The target is a DUF424 family protein from Thermofilum: MPASNFLVTEGEVSLILRVHREQGYTIVAICDKELLGRTIVQGDLQLHISEEFFAGDEVDAHDVREIAERISTADSVVAFGEKACKALQRIYPSVSEAVVTVGGVPHVQVFRTLIE

The starting binder is a nanobody, numbered sequentially along its chain: EVQLVESGGGLVQPGGSLRLSCAASGRTFGIATMGWFRQAPGKGRELVASINIFIGSTYYPDSVEGRFTISRDNAKRMVYLQMNSLRAEDTAVYYCAANPGWILIDNYDYWGQGTQVTVSS

Predicted complex (target, then binder):
Amino acid sequence: MPASNFLVTEGEVSLILRVHREQGYTIVAICDKELLGRTIVQGDLQLHISEEFFAGDEVDAHDVREIAERISTADSVVAFGEKACKALQRIYPSVSEAVVTVGGVPHVQVFRTLIE
Amino acid sequence: EVQLVESGGGLVQPGGSLRLSCAASGRTFGIATMGWFRQAPGKGRELVASINIFIGSTYYPDSVEGRFTISRDNAKRMVYLQMNSLRAEDTAVYYCAANPGWILIDNYDYWGQGTQVTVSS
Repeated sequence: MPASNFLVTEGEVSLILRVHREQGYTIVAICDKELLGRTIVQGDLQLHISEEFFAGDEVDAHDVREIAERISTADSVVAFGEKACKALQRIYPSVSEAVVTVGGVPHVQVFRTLIE
Repeated sequence: EVQLVESGGGLVQPGGSLRLSCAASGRTFGIATMGWFRQAPGKGRELVASINIFIGSTYYPDSVEGRFTISRDNAKRMVYLQMNSLRAEDTAVYYCAANPGWILIDNYDYWGQGTQVTVSS
């Protein structure tokens, strides 16, 4: 059966999650599914949510356990979109203080810290 | 733990061109943005070009748009600034800078030593 809005939960639950590892450093990139391939523009600033970097696994935005597990080894997490940023806030409530808006799109970056 | 070394500065006539290079070393994978800043005598540092090294997005202020081009070579861990149609007001020390954050206009954590560019007849 092909998926459709009336048979399958529409894209409101979907994030795209990609893990990058190099030089012993792990970056997890997360974006709302609908942002993949789009360019965010604010004045002279533009930022392309490139498939080369962001394309990855589709994950339910409300699956807190899955997302927390996927980011557990990350040295940093970079997120674009309302759903992506809210998903991170559910895991790390202090993220709400770090969210900024770029061209109307929420964005946050979370860095691993030493034991507090 | 990222080191940046600029090169390519010098003396050039108005209307001329110059290409600056920035070599990055150390733990560079965590760096998402690199940029060029300049500082003329008695003035603050200003961003003149930046690039996201993962996705290639760029930023230029109006003062250099169309004349300056930032580019990257990730295999060589290099970032370049091609400066064309140079003017006397482009005279400054040019600094390479790097940052783990993704926003092209931001505070930058790592800085090179600077290279002098002088545009004079």

Every structure and binding outcome here comes from computation, not measurement.

Trial 1. In the binder's CDR2, F54 rests against target I27 and F53, and Y59 against target D44. Would you expect F54→I with Y59→N to push predicted affinity up or down?

Result: Far down. The variant cannot be placed reliably on the target, so its contacts are unknown. At least one of the aromatic rings probably matters. The starting design remains the baseline, the best design so far, on which each trial builds.

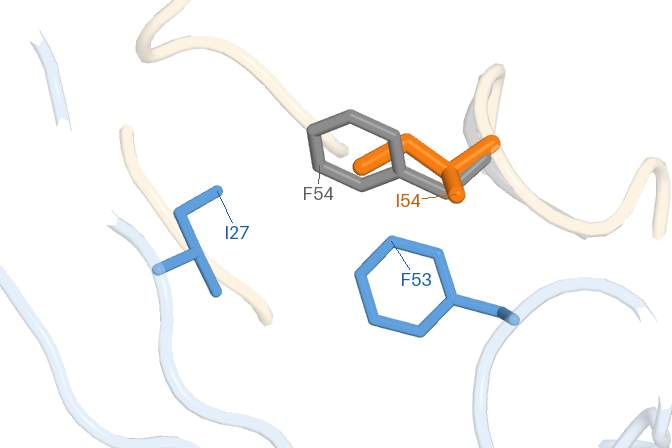
F54→I, laid onto the earlier pose beside target I27 and F53, with the old side chain gray, the new one orange and target residues blue. Throughout, dashed lines are the polar contacts of just the one model drawn; the text goes by what most predictions agree on, which may be fewer bonds.

Trial 2. Binder F29, in CDR1, lies against target H20, R21, E22, Q23, Y25 and I27, and its backbone hydrogen-bonds to Q23. Binder G101, in CDR3, grazes target Q109. Do F29→L and G101→T make the modelled association less stable?

Result: Yes, it becomes less stable. L29 keeps only target Y25, T101 meets target F111, and binder I103 leaves target H107. Losing the broad ring may be the cost, though replacing a flexible glycine could also disturb CDR3.

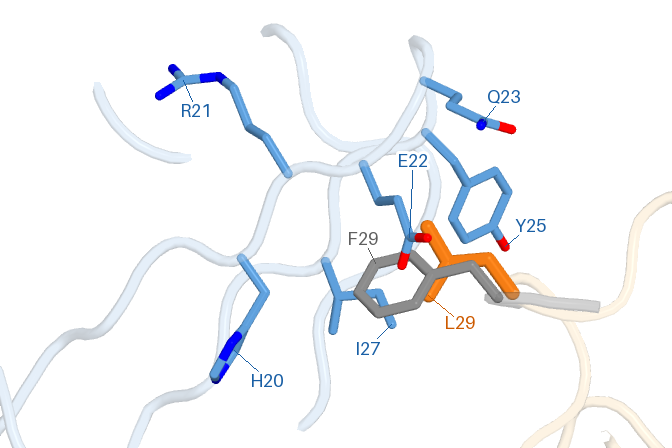
F29→L beside target H20, R21, E22, Q23, Y25 and I27.

Trial 3. Binder T58, in CDR2, only brushes Q46 on a target strand. Is the T58→Y variant predicted to lose affinity?

Result: No, predicted affinity is about the same. Y58 lies against target Q46 and their backbones form a hydrogen bond, but binder I103 loses target H107. Gain and loss may cancel, and the baseline stays.

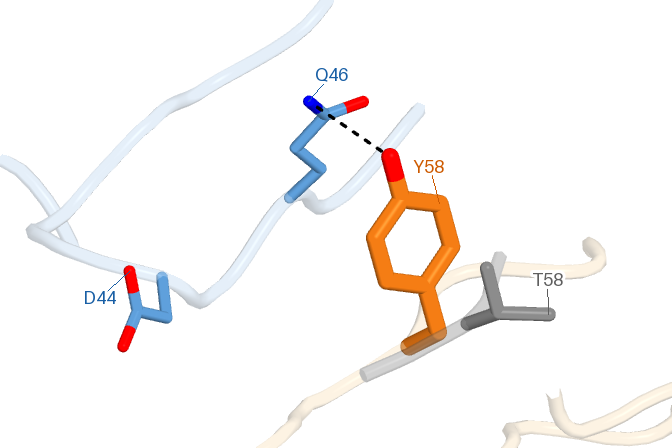
T58→Y near target D44 and Q46.

Trial 4. Binder R27, in CDR1, skims target Q23, while I55, in CDR2, sits against target L47, S50 and F53. Suppose R27→N and I55→S were present. Would the nanobody be a poorer predicted binder?

Result: Yes, a far poorer one. No dependable bound arrangement emerges. Serine may be too small to cover the mostly nonpolar patch, but its effect cannot be separated from that of R27→N.

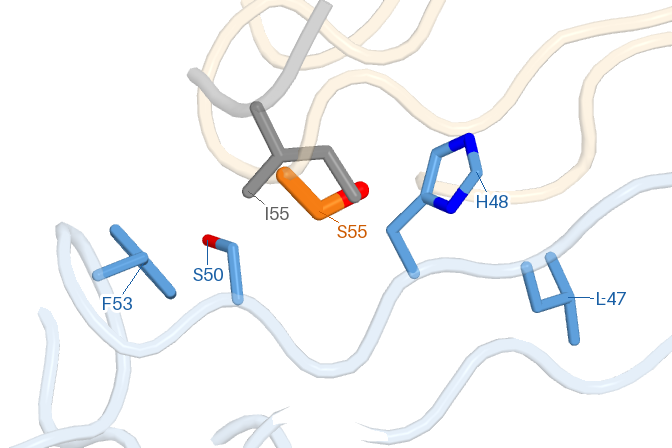
I55→S with target L47, H48, S50 and F53.

Trial 5. Binder T58 lightly touches target Q46, and I103, in CDR3, leans on target H107. In your opinion, does T58→Y with I103→L move predicted affinity up or down?

Result: Up, and both substitutions enter the baseline. L103 reaches target V100 as well as H107, binder S57 gains target L47, and Y58 merely brushes target D44, L45 and Q46. Since T58→Y alone changes little, leucine probably makes the difference, perhaps because branching farther from the backbone fits this surface better.

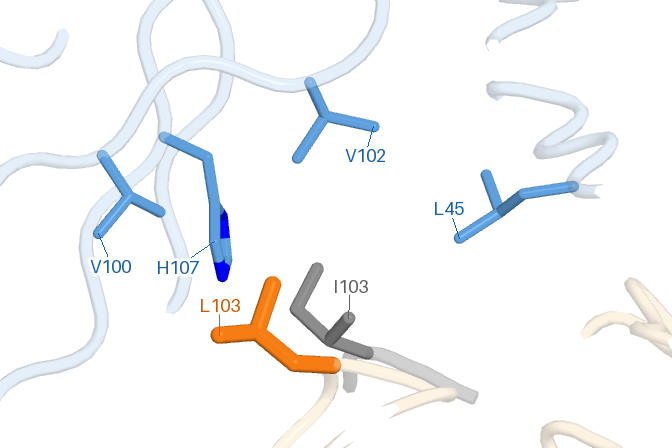
I103→L among target L45, V100, V102 and H107.

Trial 6. Binder I55 contacts target L47, S50 and F53. Does I55→T make the computed association less stable?

Result: No, it becomes more stable, and T55 is carried forward. T55 rests on target S50, and binder W102 gains packing against target Q109. A smaller, partly polar side chain may suit the neighbourhood of S50, and threonine keeps the branched shape that the serine of trial 4 lacks.

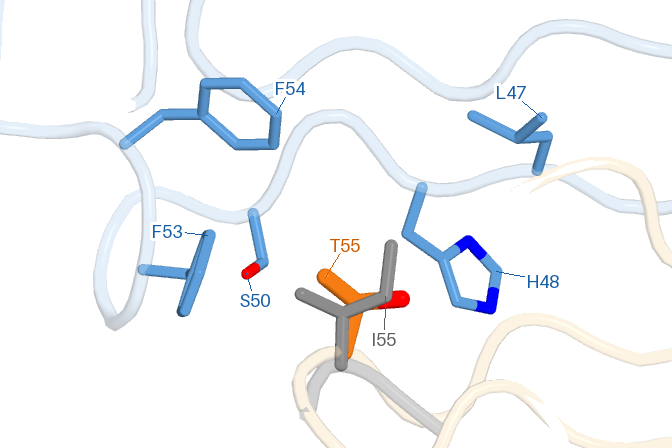
I55→T beside target L47, H48, S50, F53 and F54.

Trial 7. Binder L104, in CDR3, lies against target L45. Does the L104→R variant lose predicted affinity?

Result: No, it is roughly preserved, and the baseline keeps L104. R104 finds no lasting partner. Binder W102 trades packing on target Q109 for H107, and L103 trades target V100 for L47. The leucine at 104 appears dispensable, perhaps because its neighbours adjust.

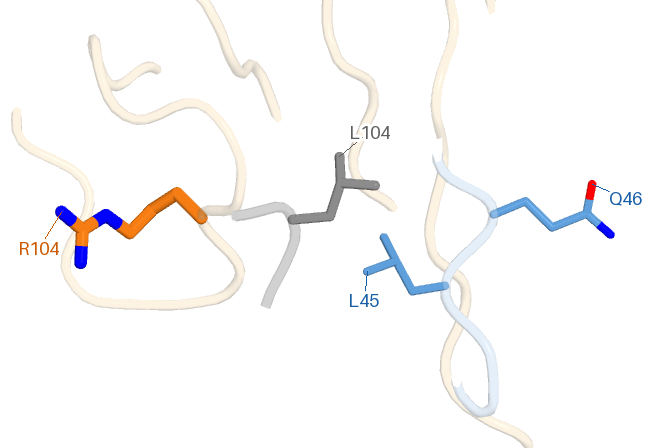
L104→R near target L45 and Q46.

Trial 8. Binder G30, in CDR1, grazes target Y25. Binder P100, in CDR3, sits on target F111 and hydrogen-bonds through its backbone to target Q109. Suppose G30→Y and P100→R were present. Would you expect a poorer binder?

Result: Yes, a poorer one is predicted. Y30 settles against target Y25 and R100 keeps both of the proline's interactions, while binder F29 loses target R21. These small shifts hardly explain the decline. Glycine or proline may be helping to shape its loop.

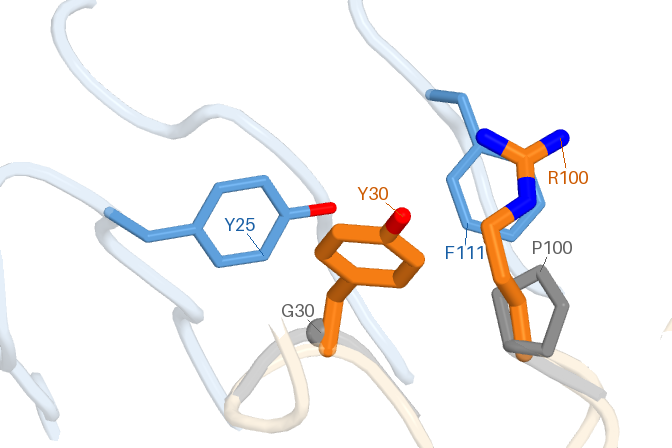
P100→R and G30→Y with target Y25 and F111.

Trial 9. In the current baseline, binder Y58 lies against target Q46, with a hydrogen bond between their backbones, and Y59 covers target D44 and L45. Which way do you think Y58→D with Y59→F pushes predicted affinity?

Result: Down. D58 has no stable contact, F59 keeps only target D44, and binder L103 moves from target V100 to V102. Aspartate offers little packing surface and may be repelled by target D44, although the missing hydroxyl at 59 could also count.

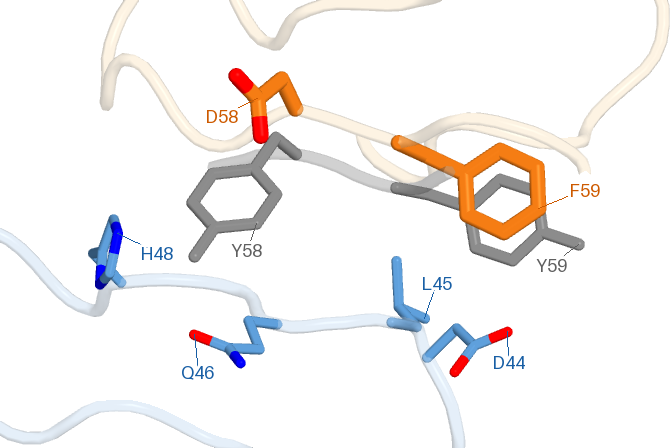
Y58→D and Y59→F beside target D44, L45, Q46 and H48.

Trial 10. Binder S57, in CDR2, touches target L47 and hydrogen-bonds to the backbone of target H48, while Y58 pairs with target Q46. Do S57→H and Y58→N make the modelled association less stable?

Result: Yes, much less stable. H57 lies against target Q46 and H48 without the serine's hydrogen bond, N58 disengages, and binder L103 loses target V100. The likely cause is the loss of hydrogen bonding along this target strand.

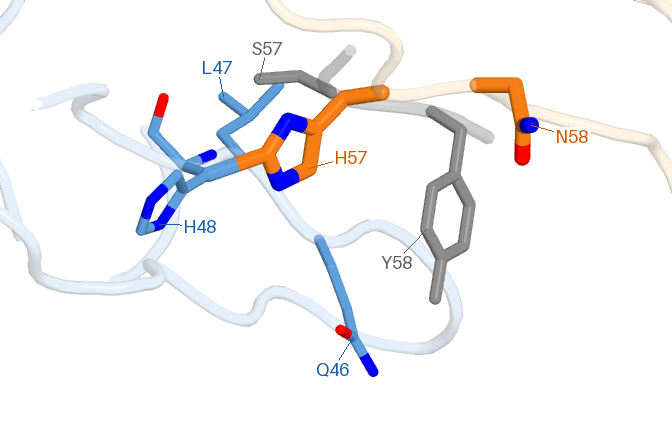
S57→H and Y58→N along target Q46, L47 and H48.

Trial 11. Binder F29 now contacts target H20, R21, E22, Y25 and I27, and L104 contacts target L45. Is a variant with F29→W and L104→P expected to lose affinity?

Result: No, it gains predicted affinity, and both substitutions join the baseline. W29 lies on target E22, Q23 and Y25, and P104 keeps target L45. Binder W102 shifts its packing from target Q109 to H107, and L103 from target V100 to L47. The same shifts bring no gain in trial 7, so the larger ring or a loop stiffened by proline is a likelier explanation.

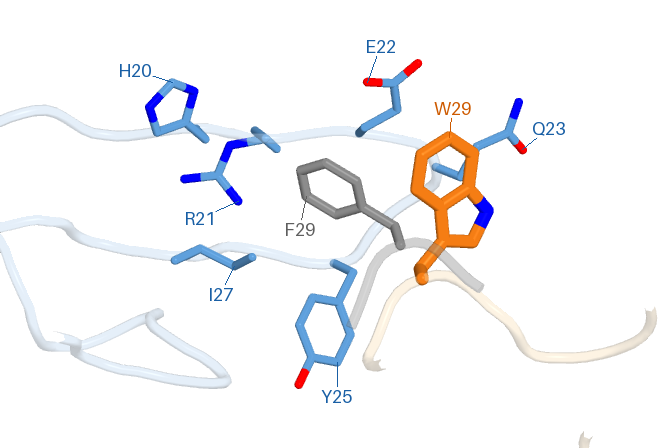
F29→W beside target H20, R21, E22, Q23, Y25 and I27.

Trial 12. Binder T55 now touches target S50 and F53, and Y58 still pairs with target Q46. Suppose T55→D and Y58→V were present. Would predicted binding be poorer?

Result: Yes, far poorer. D55 only skims target H48 and S50. V58 retains the backbone bond to target Q46 but not the packing, and binder S57 adds a hydrogen bond to that residue's backbone. The extra bond apparently cannot offset lost packing, a charge near a nonpolar patch, or both.

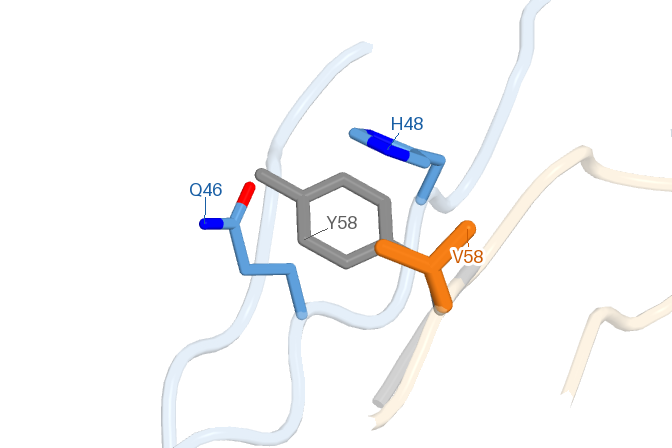
Y58→V with target Q46 and H48.

Trial 13. Binder S57 touches target L47 and bonds to the H48 backbone, while L103 nestles among target L47, V102 and H107. Would you say S57→A with L103→I sends predicted affinity up or down?

Result: Sharply down. A57 keeps target L47 but has no hydroxyl for the hydrogen bond, and I103 loses L47. Binder T55, Y59 and W102 lose target F53, L45 and H107 respectively, though W102 regains packing on Q109. Both substitutions plausibly contribute, in line with trials 5 and 10.

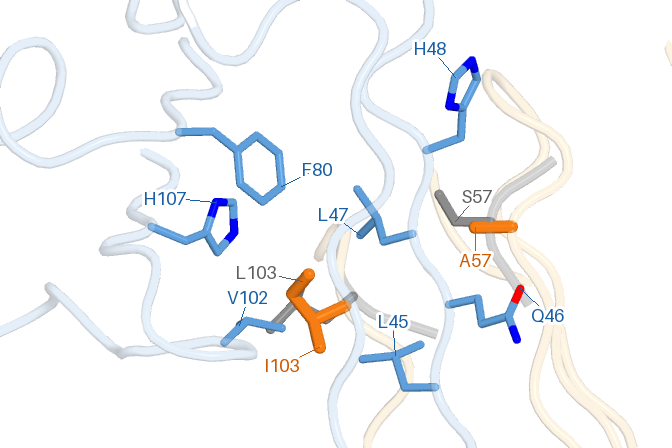
L103→I and S57→A among target L45, Q46, L47, H48, F80, V102 and H107.

Trial 14. Binder F54 rests on target I27 and F53, and Y58 holds target Q46 by packing and a backbone bond. Do F54→I and Y58→M destabilize the computed complex?

Result: Yes, greatly. The binder shifts on the target: I54 keeps only target F53, M58 just grazes target D44 and Q46, and binder L103 loses target L47. Both trials containing F54→I fare badly, suggesting that this ring helps seat the binder, though neither tests it alone.

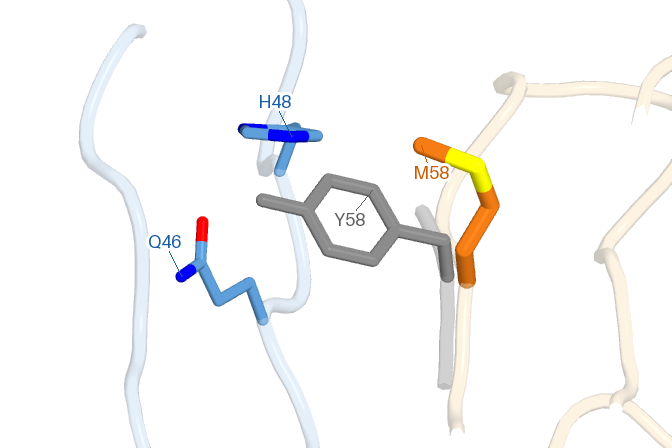
Y58→M near target Q46 and H48.

Trial 15. Binder W29 lies on target E22, Q23 and Y25. Binder W102 fits among the target's F53, F54, V78, F80 and H107, with a backbone hydrogen bond to target Q109. Does the variant with W29→L and W102→L lose predicted affinity?

Result: Yes, a great deal. L29 keeps target E22 and Y25, L102 keeps only target V78 and the backbone bond, and binder L103 loses target L47. Leucine is probably too small for the aromatic pocket around 102, although the substitution at 29 may share the cost.

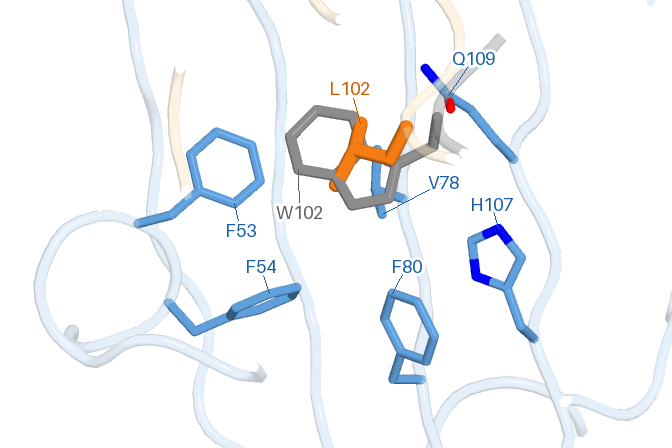
W102→L among target F53, F54, V78, F80, H107 and Q109.

Trial 16. Binder G56, in CDR2, brushes target H48, while S57 bonds to that residue's backbone and touches target L47. Suppose G56→Y and S57→T were present. Would the nanobody be predicted to bind more poorly?

Result: Yes, much more poorly. T57 preserves the serine's interactions and Y56 scarcely reaches target E52, but binder T55 loses target F53 and Y58 loses both its bond and its packing with target Q46. Added bulk or lost glycine flexibility may distort CDR2.

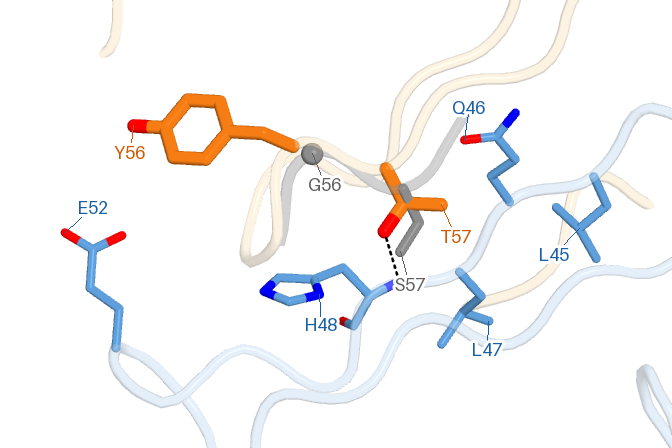
S57→T and G56→Y beside target L45, Q46, L47, H48 and E52.

Trial 17. Binder G30 makes glancing contact with target Y25, and Y58 lies against target Q46, their backbones bonded. Do you expect G30→L with Y58→L to push computed affinity up or down?

Result: Down. L30 gains packing on target Y25, while L58 keeps only the backbone bond to target Q46. Leucine may not replace the tyrosine's flat surface, or CDR1 may prefer glycine at 30, as trial 8 also hints.

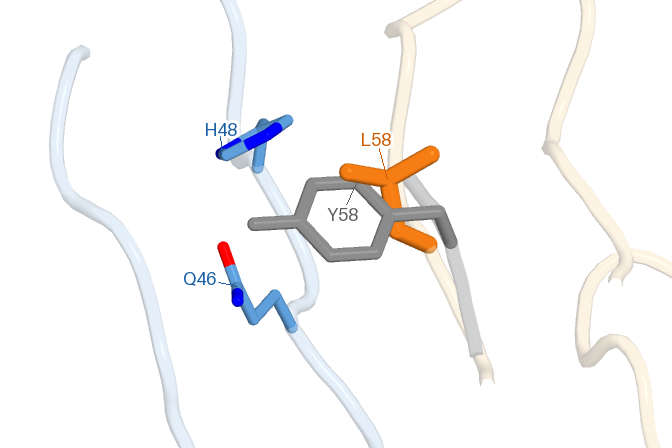
Y58→L with target Q46 and H48.

The best design overall comes from trial 11. It carries F29→W, I55→T, T58→Y, I103→L and L104→P, has a confidently modelled interface, and is predicted to bind far better than the starting nanobody.

Its sequence is: EVQLVESGGGLVQPGGSLRLSCAASGRTWGIATMGWFRQAPGKGRELVASINIFTGSYYYPDSVEGRFTISRDNAKRMVYLQMNSLRAEDTAVYYCAANPGWLPIDNYDYWGQGTQVTVSS

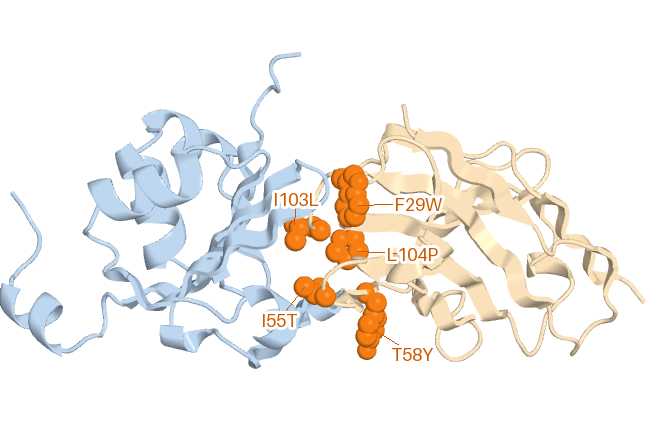
The final complex, with the target pale blue, the binder pale orange and the side chains that differ from the start as orange spheres.

Against this target, the predictions favor a hydrophobic CDR3, with a large aromatic, W102, in the pocket formed by target F53, F54, V78 and F80. Beside it, they prefer leucine to isoleucine at 103, against target L47, V102 and H107. Binder P100 and W102 supply backbone bonds to target Q109. Position 104 is more tolerant, with proline in the best design.

In CDR2, the predictions favor a close fit along target residues 44 to 50: threonine at 55, a small hydrogen-bonding serine at 57, and tyrosines at 58 and 59. Aromatic rings also appear preferred at binder 54, against target I27 and F53, and at binder 29, over target E22, Q23 and Y25.

The substitutions to avoid are aliphatic replacements for the rings at binder 29, 54, 58 and 102, aspartate at 55 or 58, loss of the hydroxyl at 57, and bulky residues in place of G30 or G56. These warnings all come from paired substitutions, so the share owed to any single position remains an inference.